Mutating a minibinder against an XRE family transcriptional regulator

The target was an XRE family transcriptional regulator from Actinomycetota, possibly just one domain of it.

Target sequence: MPTRPSQNDPERVSAWAAHRRTVGDNIRRLRISCGLTQEALALQSGVTRNVLLAVEHGRRGLLYERLFDIADALGVPASRLLDSHNESGEGLRTADSGDSAQPL

Starting binder: SPRSLRILRRHLREARRLYARLRAGGLTALEIEALRHQMEVTQDAADDEFIAAVRRGEATPEIRRAFNRIERVADRFFYLATRLAEELAQ

Modelled complex:
Amino acid sequence: MPTRPSQNDPERVSAWAAHRRTVGDNIRRLRISCGLTQEALALQSGVTRNVLLAVEHGRRGLLYERLFDIADALGVPASRLLDSHNESGEGLRTADSGDSAQPL
Amino acid sequence: SPRSLRILRRHLREARRLYARLRAGGLTALEIEALRHQMEVTQDAADDEFIAAVRRGEATPEIRRAFNRIERVADRFFYLATRLAEELAQ
Repeated sequence: MPTRPSQNDPERVSAWAAHRRTVGDNIRRLRISCGLTQEALALQSGVTRNVLLAVEHGRRGLLYERLFDIADALGVPASRLLDSHNESGEGLRTADSGDSAQPL
Repeated sequence: SPRSLRILRRHLREARRLYARLRAGGLTALEIEALRHQMEVTQDAADDEFIAAVRRGEATPEIRRAFNRIERVADRFFYLATRLAEELAQ
């Protein structure tokens, strides 16, 4: 157990890499689902295309404020960018059950 | 503006220094992450300055060229840093 957490200890470094991949994957999937190119998302979010490219591939991080700009451009709450369960098949609760039940 | 060009050239020198250090090798995973964070700070500052210059209508060809060079160095840096970190994890 580290005596004082540092931003660069090995476990924290590994966690950061995993978080970068999660956020990058979420941004990429949401962007594609909106039919946006990286250039279009860059223009709408104010984050440059080259940064978005690196972020989507998990190669660099973002200030958290920029997540809000990206989320706004994508039309989603910023929490959707952080969701570690954000797969297209998140409805392993099948839509059939929910849809068939027809929400009242 | 001449100020924007000076700022971008400073960031370009920093980006090049970070990339050269990464290429020299001999880094632990923690040291690679420290350099990654420094490059992120450098790239973000350059992006902020470039975007501000564009919004002011002051992005001359020299400013655009300096910005593009920073972006190219940063891209090479992040690719290499990620590959090296993956190799160290194996």

All structures and outcomes described here were computed rather than measured, so they are plausible predictions that remain unverified.

Trial 1 was D47T, in helix 2 of the binder, where the aspartate hydrogen bonded to target T48 and rested against it. Predicted affinity was much lower than for the starting design, which served as the baseline. The variant could not be placed reliably on the target, so there were no new contacts to inspect. Threonine can hydrogen bond too, but it is short and branches next to the backbone, which may have suited both the helix and the approach to T48 poorly.

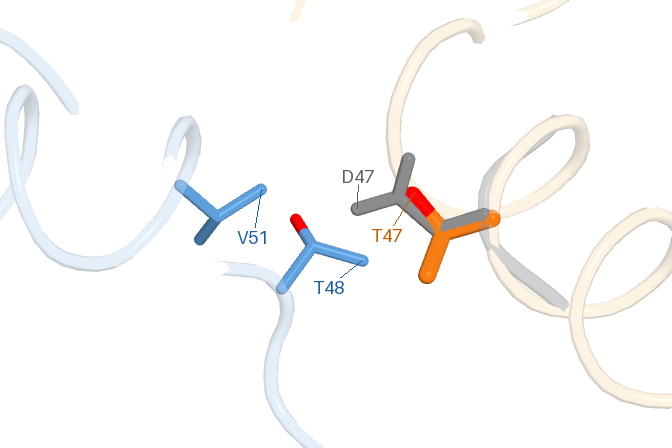
D47T overlaid on the baseline pose near target T48 and V51, with the old side chain in gray, the new one in orange and target residues in blue. These views use one predicted model apiece and draw its polar contacts as dashes; the text goes by what most predictions agree on, which may be fewer bonds.

Trial 2 combined H37F/D47Q/T82A. Binder H37 had no steady partner, D47 made the hydrogen bond to target T48, and T82 in helix 3 only grazed target R59. The combination had far lower predicted affinity and was dropped. No dependable binding mode emerged. Glutamine removed the charge at position 47 and moved the polar group outward, which could have disturbed the contact with T48, but the other mutations may have contributed as much.

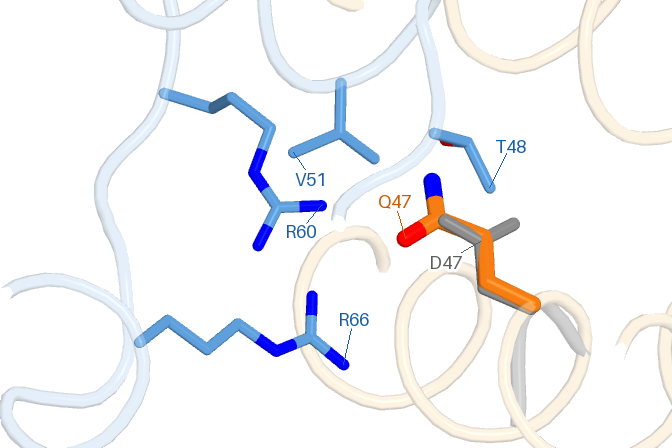
D47Q overlaid on the baseline pose, with target T48, V51, R60 and R66.

Trial 3, D47L, replaced the same partner of target T48 with a hydrophobic residue. Again predicted affinity fell far below the baseline, and the binder's placement was uncertain. Leucine is comfortable in helices, so poor helix formation was an unlikely cause. More plausibly, it gave up the hydrogen bond without fitting the surface well enough to compensate.

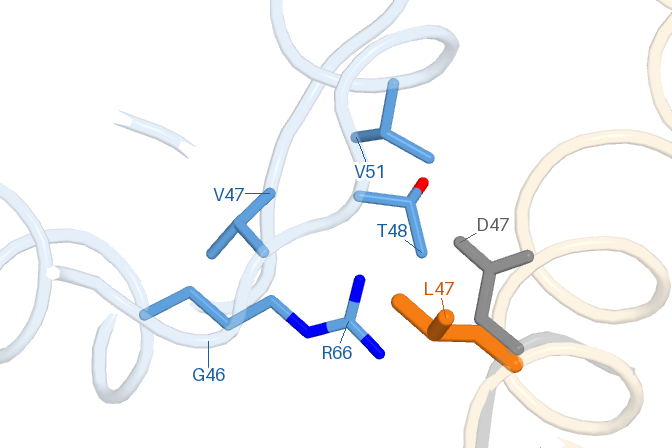
D47L overlaid on the baseline pose, among target G46, V47, T48, V51 and R66.

Trial 4 was F67M, at a helix 3 position with no consistent target contact. Predicted affinity was much lower, so the phenylalanine stayed. The model found no convincing complex, and the contacts did not explain why. One possibility is that the aromatic ring helped hold the binder's own helices in place.

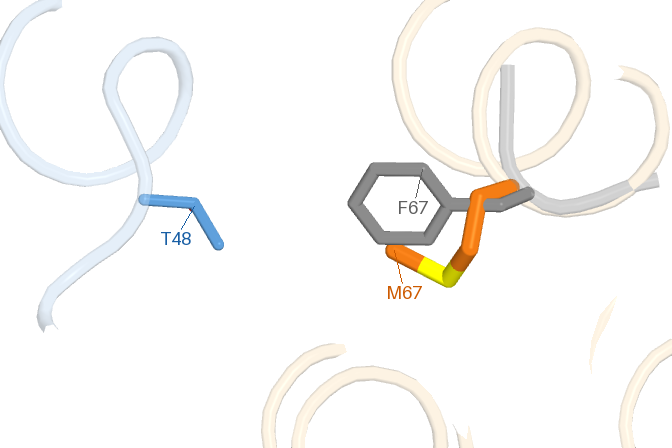
F67M overlaid on the baseline pose, with target T48.

Trial 5 introduced E33F/R36Y/F78Y. In helix 2, E33 lay against target V13 and formed a salt bridge with target R20, while R36 leaned on R20 despite their like charges and hydrogen bonded to the backbone of target R59. F78 in helix 3 rested on target R59 and R60. The result was a large drop in predicted affinity, with no trustworthy arrangement of the two chains. Losing the salt bridge and crowding this patch with rings were plausible causes, though the mutations could not be judged separately.

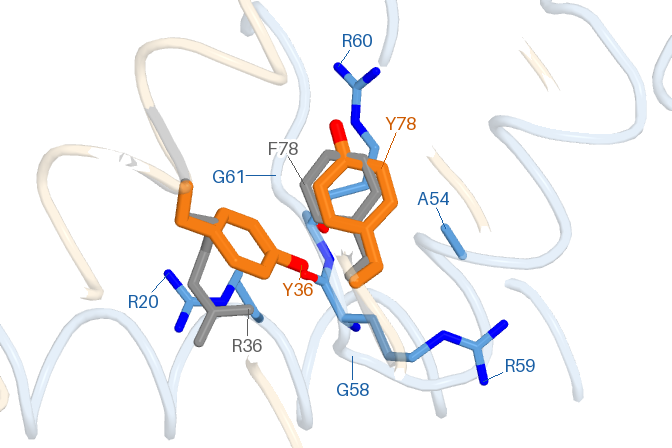
R36Y and F78Y overlaid on the baseline pose, with target R20, R59, R60 and G61.

Trial 6 was E40V in helix 2. The glutamate lay along target R60 and hydrogen bonded to the backbone of target G61. With valine, predicted affinity was far lower, leaving the starting design as the baseline. The variant's position on the target was unresolved. Glutamate offers a hydrogen bond acceptor on a flexible arm, plus a negative charge that suits a neighboring arginine. Valine has neither the reach nor the polarity, which probably accounted for the loss.

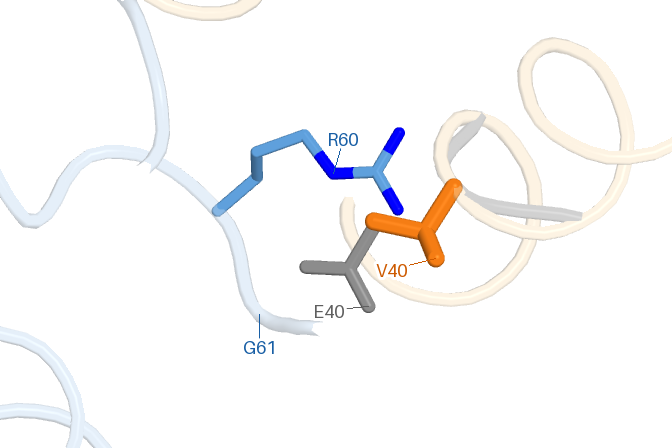
E40V overlaid on the baseline pose, beside target R60 and G61.

Trial 7 changed a residue in each of helices 1, 2 and 3, with E14R/I51K/A85L. Binder E14 and A85 had no steady target contacts, and I51 only brushed target G46 and T48. Predicted affinity was much higher, and all three mutations entered the baseline. K51 now hydrogen bonded to the backbone of target G46, although it also came near the positive charge of target R66. L85 lightly touched target V13 and R20, and R14 still had no partner. The binder shifted as well, bringing its T28 against target N8. Lysine can reach a backbone carbonyl and donate a hydrogen bond, which isoleucine cannot, so that was an attractive explanation. The other mutations and the shift could also have mattered.

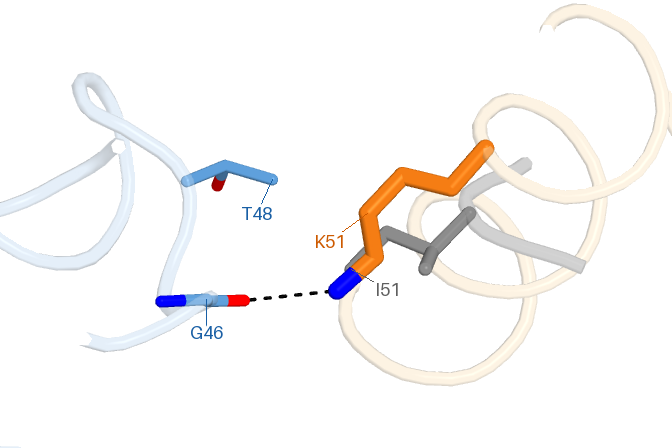
I51K with target G46 and T48.

Trial 8 applied D44Y/F78E/Y79Q to the new baseline. D44 in helix 2 formed a salt bridge with target R60, F78 lay on target R59 and R60, and Y79 just reached R59. Predicted affinity dropped steeply, and no reliable complex was obtained. The set removed both a charge pair and an aromatic surface from the same arginine patch. A glutamate near arginines looks sensible, but it probably could not replace the broad contact that a ring makes with their side chains.

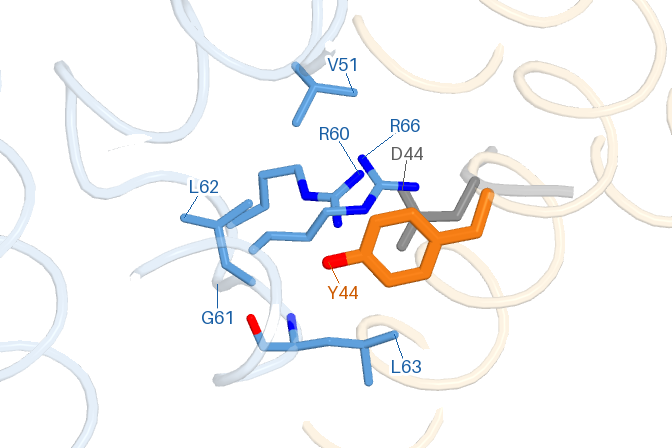
D44Y overlaid on the baseline pose, with target V51, R60, L63 and R66.

Trial 9 was A34E/E40Q/Q43E, all in helix 2. A34 had no regular partner, E40 contacted target R60 and G61 with its hydrogen bond to the G61 backbone, and Q43 touched target V51 while hydrogen bonding to R60. This variant came out far lower in predicted affinity, and its contacts were too uncertain to read. The swaps at 40 and 43 nearly preserved shape while relocating a charge, so the exact placement of charges and hydrogen bonding groups may have mattered. An effect of A34E could not be excluded.

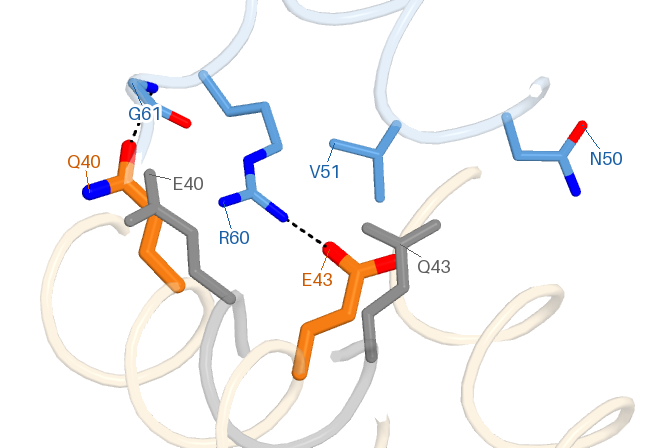
Q43E and E40Q with target N50, V51, R60 and G61.

Trial 10 tested K51R/Y79F/A89R. K51 held the hydrogen bond to the target G46 backbone, near target R66, while Y79 and A89 in helix 3 made glancing contact with target R59 and S14, respectively. Predicted affinity was lower, and the baseline stood. R51 kept both the hydrogen bond and the like-charge neighbor, F79 settled more fully onto R59, and R89 still only skimmed S14. These contacts offered no clear reason for the decline.

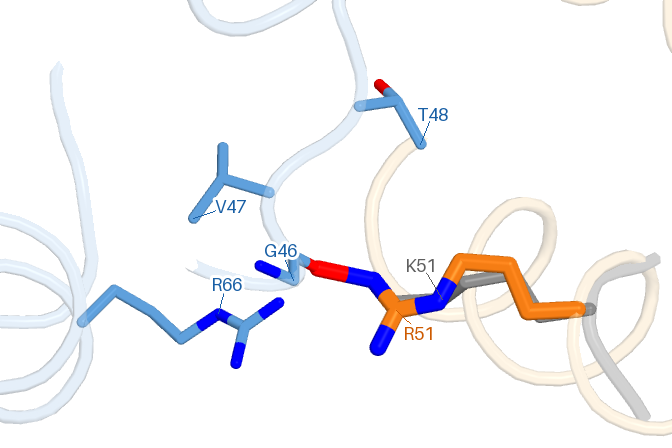
K51R with target G46, V47, T48 and R66.

Trial 11 made Y19F/Q43S/A66I. Neither Y19 in helix 1 nor A66 in helix 3 steadily touched the target, whereas Q43 sat against target V51 and hydrogen bonded to target R60. Much lower predicted affinity followed, without a well-defined docking position. Serine was probably too short to do both of glutamine's jobs, although the other mutations might have upset the binder's internal packing.

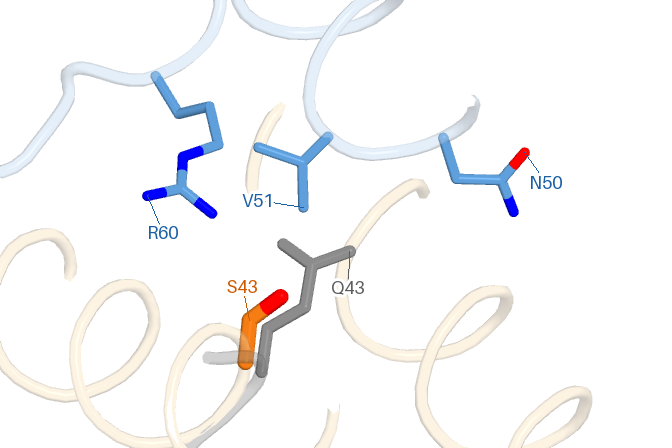
Q43S with target N50, V51 and R60.

Trial 12 was E40M/D47Q/T82S. E40 lay on target R60 and G61 and bonded to the G61 backbone, D47 bonded to target T48, and T82 had only a faint contact with target R59. Predicted affinity was far below the baseline. M40 spread across target R60, G61, L62 and L63 but made no hydrogen bond. Q47 touched target V47 and T48 and bonded to the G46 backbone instead. Elsewhere, binder D44 gained contact with target L63, and binder E71 stopped packing against target N50. The added nonpolar contact apparently did not make up for what was disturbed, with the hydrogen bond to G61 a likely part of the cost.

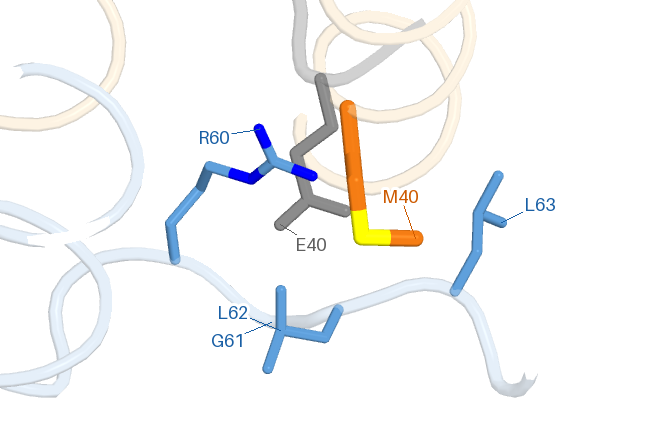
E40M with target R60, G61, L62 and L63.

Trial 13 was the single mutation Y79R, at the helix 3 tyrosine that grazed target R59. Predicted affinity was higher, and this design became the baseline. R79 lay against R59 despite their shared positive charge. Meanwhile, binder T28 lost its contact with target N8, and a salt bridge between binder D48 and target R66 disappeared. Arginines can associate through their flat guanidinium groups and aliphatic stems, so closer packing may have outweighed the repulsion, but the contacts explained the gain only in part.

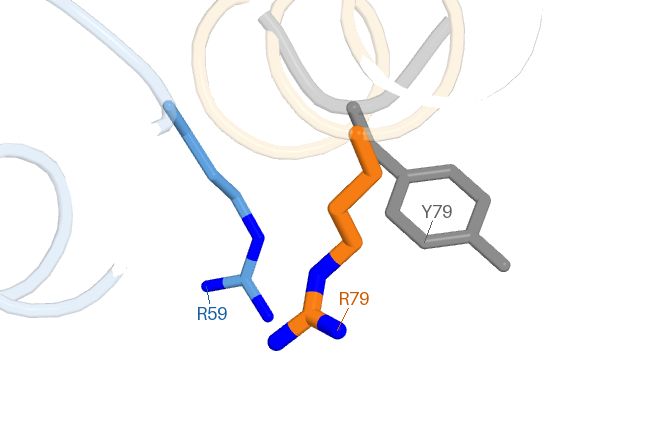
Y79R beside target R59.

Trial 14 brought in R36M/E40M/R79I. Binder R36 rested on target R20, E40 on target R60 and G61 with its backbone hydrogen bond, and R79 on target R59. Predicted affinity fell sharply. The binder moved to a different position, in which M36 had no steady partner, M40 touched target H57 and I79 touched target I32. Replacing these charged residues with hydrophobic ones may have removed interactions that set the binder's orientation.

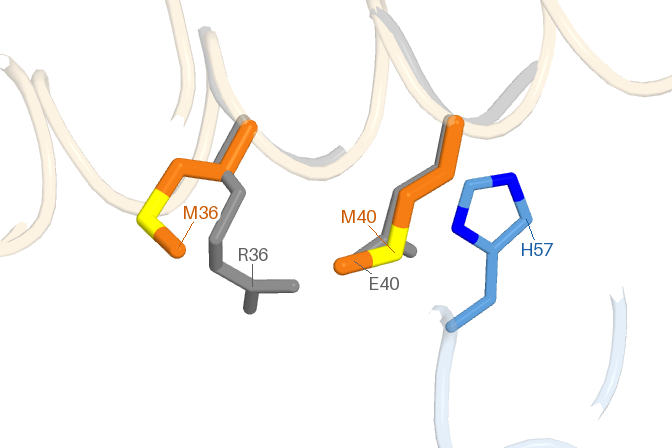
E40M and R36M with target H57, the old binder overlaid on the new pose.

Trial 15 was E33L/E40R/A89F. E33 contacted target V13 and W16 and paired with target R20, E40 occupied its site on target R60 and G61, and A89 barely reached target S14. The variant had much lower predicted affinity and no credible bound structure. Removing acids that faced arginines, and making one of them an arginine itself, probably turned attraction into repulsion.

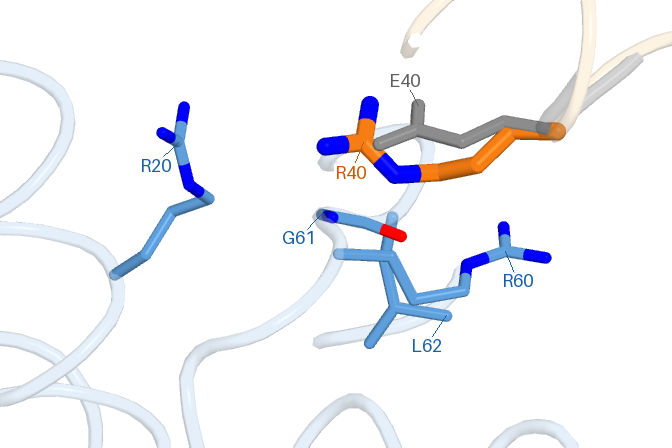
E40R overlaid on the baseline pose, with target R20, R60, G61 and L62.

Trial 16 combined E40M/D75G/R79Y. E40 touched target R60 and bonded to the G61 backbone, D75 in helix 3 had no stable target contact, and R79 lay against target R59. Predicted affinity was lower, so the mutations were not kept. M40 touched target R60, G61 and L62 without the hydrogen bond, G75 had no partner, and Y79 maintained the packing on R59. Binder R36 also regained a hydrogen bond to the R59 backbone. The loss of the glutamate was again a reasonable suspect, though glycine may have loosened helix 3 and reversing Y79R may have cost something too.

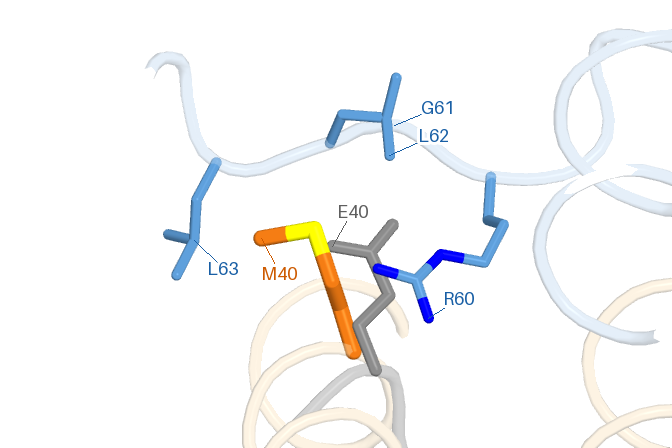
E40M alongside target R60, G61, L62 and L63.

Trial 17 tested D47M/D75T/R79Y. D47 touched and hydrogen bonded to target T48, D75 lacked a steady partner, and R79 rested on target R59. Predicted affinity was higher, and the set was carried forward. M47 lay across target V47, T48 and R66, T75 hydrogen bonded to target N50, and Y79 stayed against R59. Binder Q43 gained a hydrogen bond to N50 as binder E71 lost its own, D48 recovered its salt bridge with target R66, and K51 settled against target G46. Long, unbranched methionine may have followed this surface better than threonine, leucine or glutamine had. However, it arrived in a different background and together with D75T and R79Y, so it could not be credited alone.

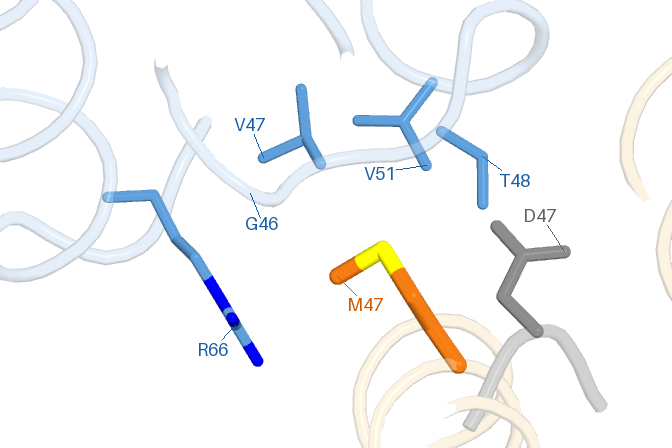
D47M with target G46, V47, T48, V51 and R66.

The design from trial 17 was the best overall, with a confidently modelled interface and much higher predicted affinity than the start. It carried E14R/D47M/I51K/D75T/A85L, position 79 having returned to tyrosine.

Final binder: SPRSLRILRRHLRRARRLYARLRAGGLTALEIEALRHQMEVTQDAAMDEFKAAVRRGEATPEIRRAFNRIERVATRFFYLATRLLEELAQ

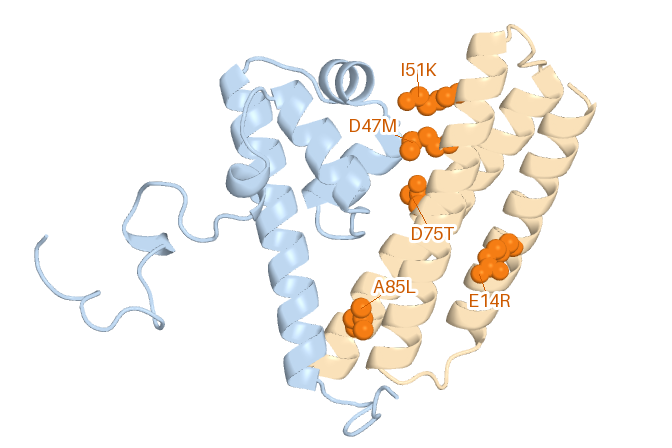
The whole final complex, with the target in pale blue, the binder in pale orange and side chains that differ from the start as orange spheres.

For this target, the predictions favored an acidic face on binder helix 2 opposite the target's arginines. E33 paired with target R20, D44 with R60 and R66, and D48 with R66, while E40 lay along R60 and bonded to the G61 backbone. Hydrogen bonding side chains filled out the site, with binder Q43 reaching target N50 and R60, K51 the G46 backbone, E71 reaching T48, and T75 reaching N50. Nonpolar contact came from binder A29 and L30 around target V13, with L30 also on W16, from a flexible M47 over target V47 and T48, and from F67, which now touched T48. Target R59 and R60 were met by an aromatic ring at binder position 78, and R59 also by tyrosine or arginine at 79.

The predictions most consistently disfavored replacing binder E40, since every variant that did so lost ground, although only E40V tested that position alone. They also disfavored threonine or leucine at 47, methionine at 67 and, on the weaker evidence of combined mutations, changes to E33, R36, Q43, D44 or F78. Overall, they favored keeping the polar contacts around target R20, R60 and G61 intact and adding packing and hydrogen bonds along the target's stretch from G46 to N50.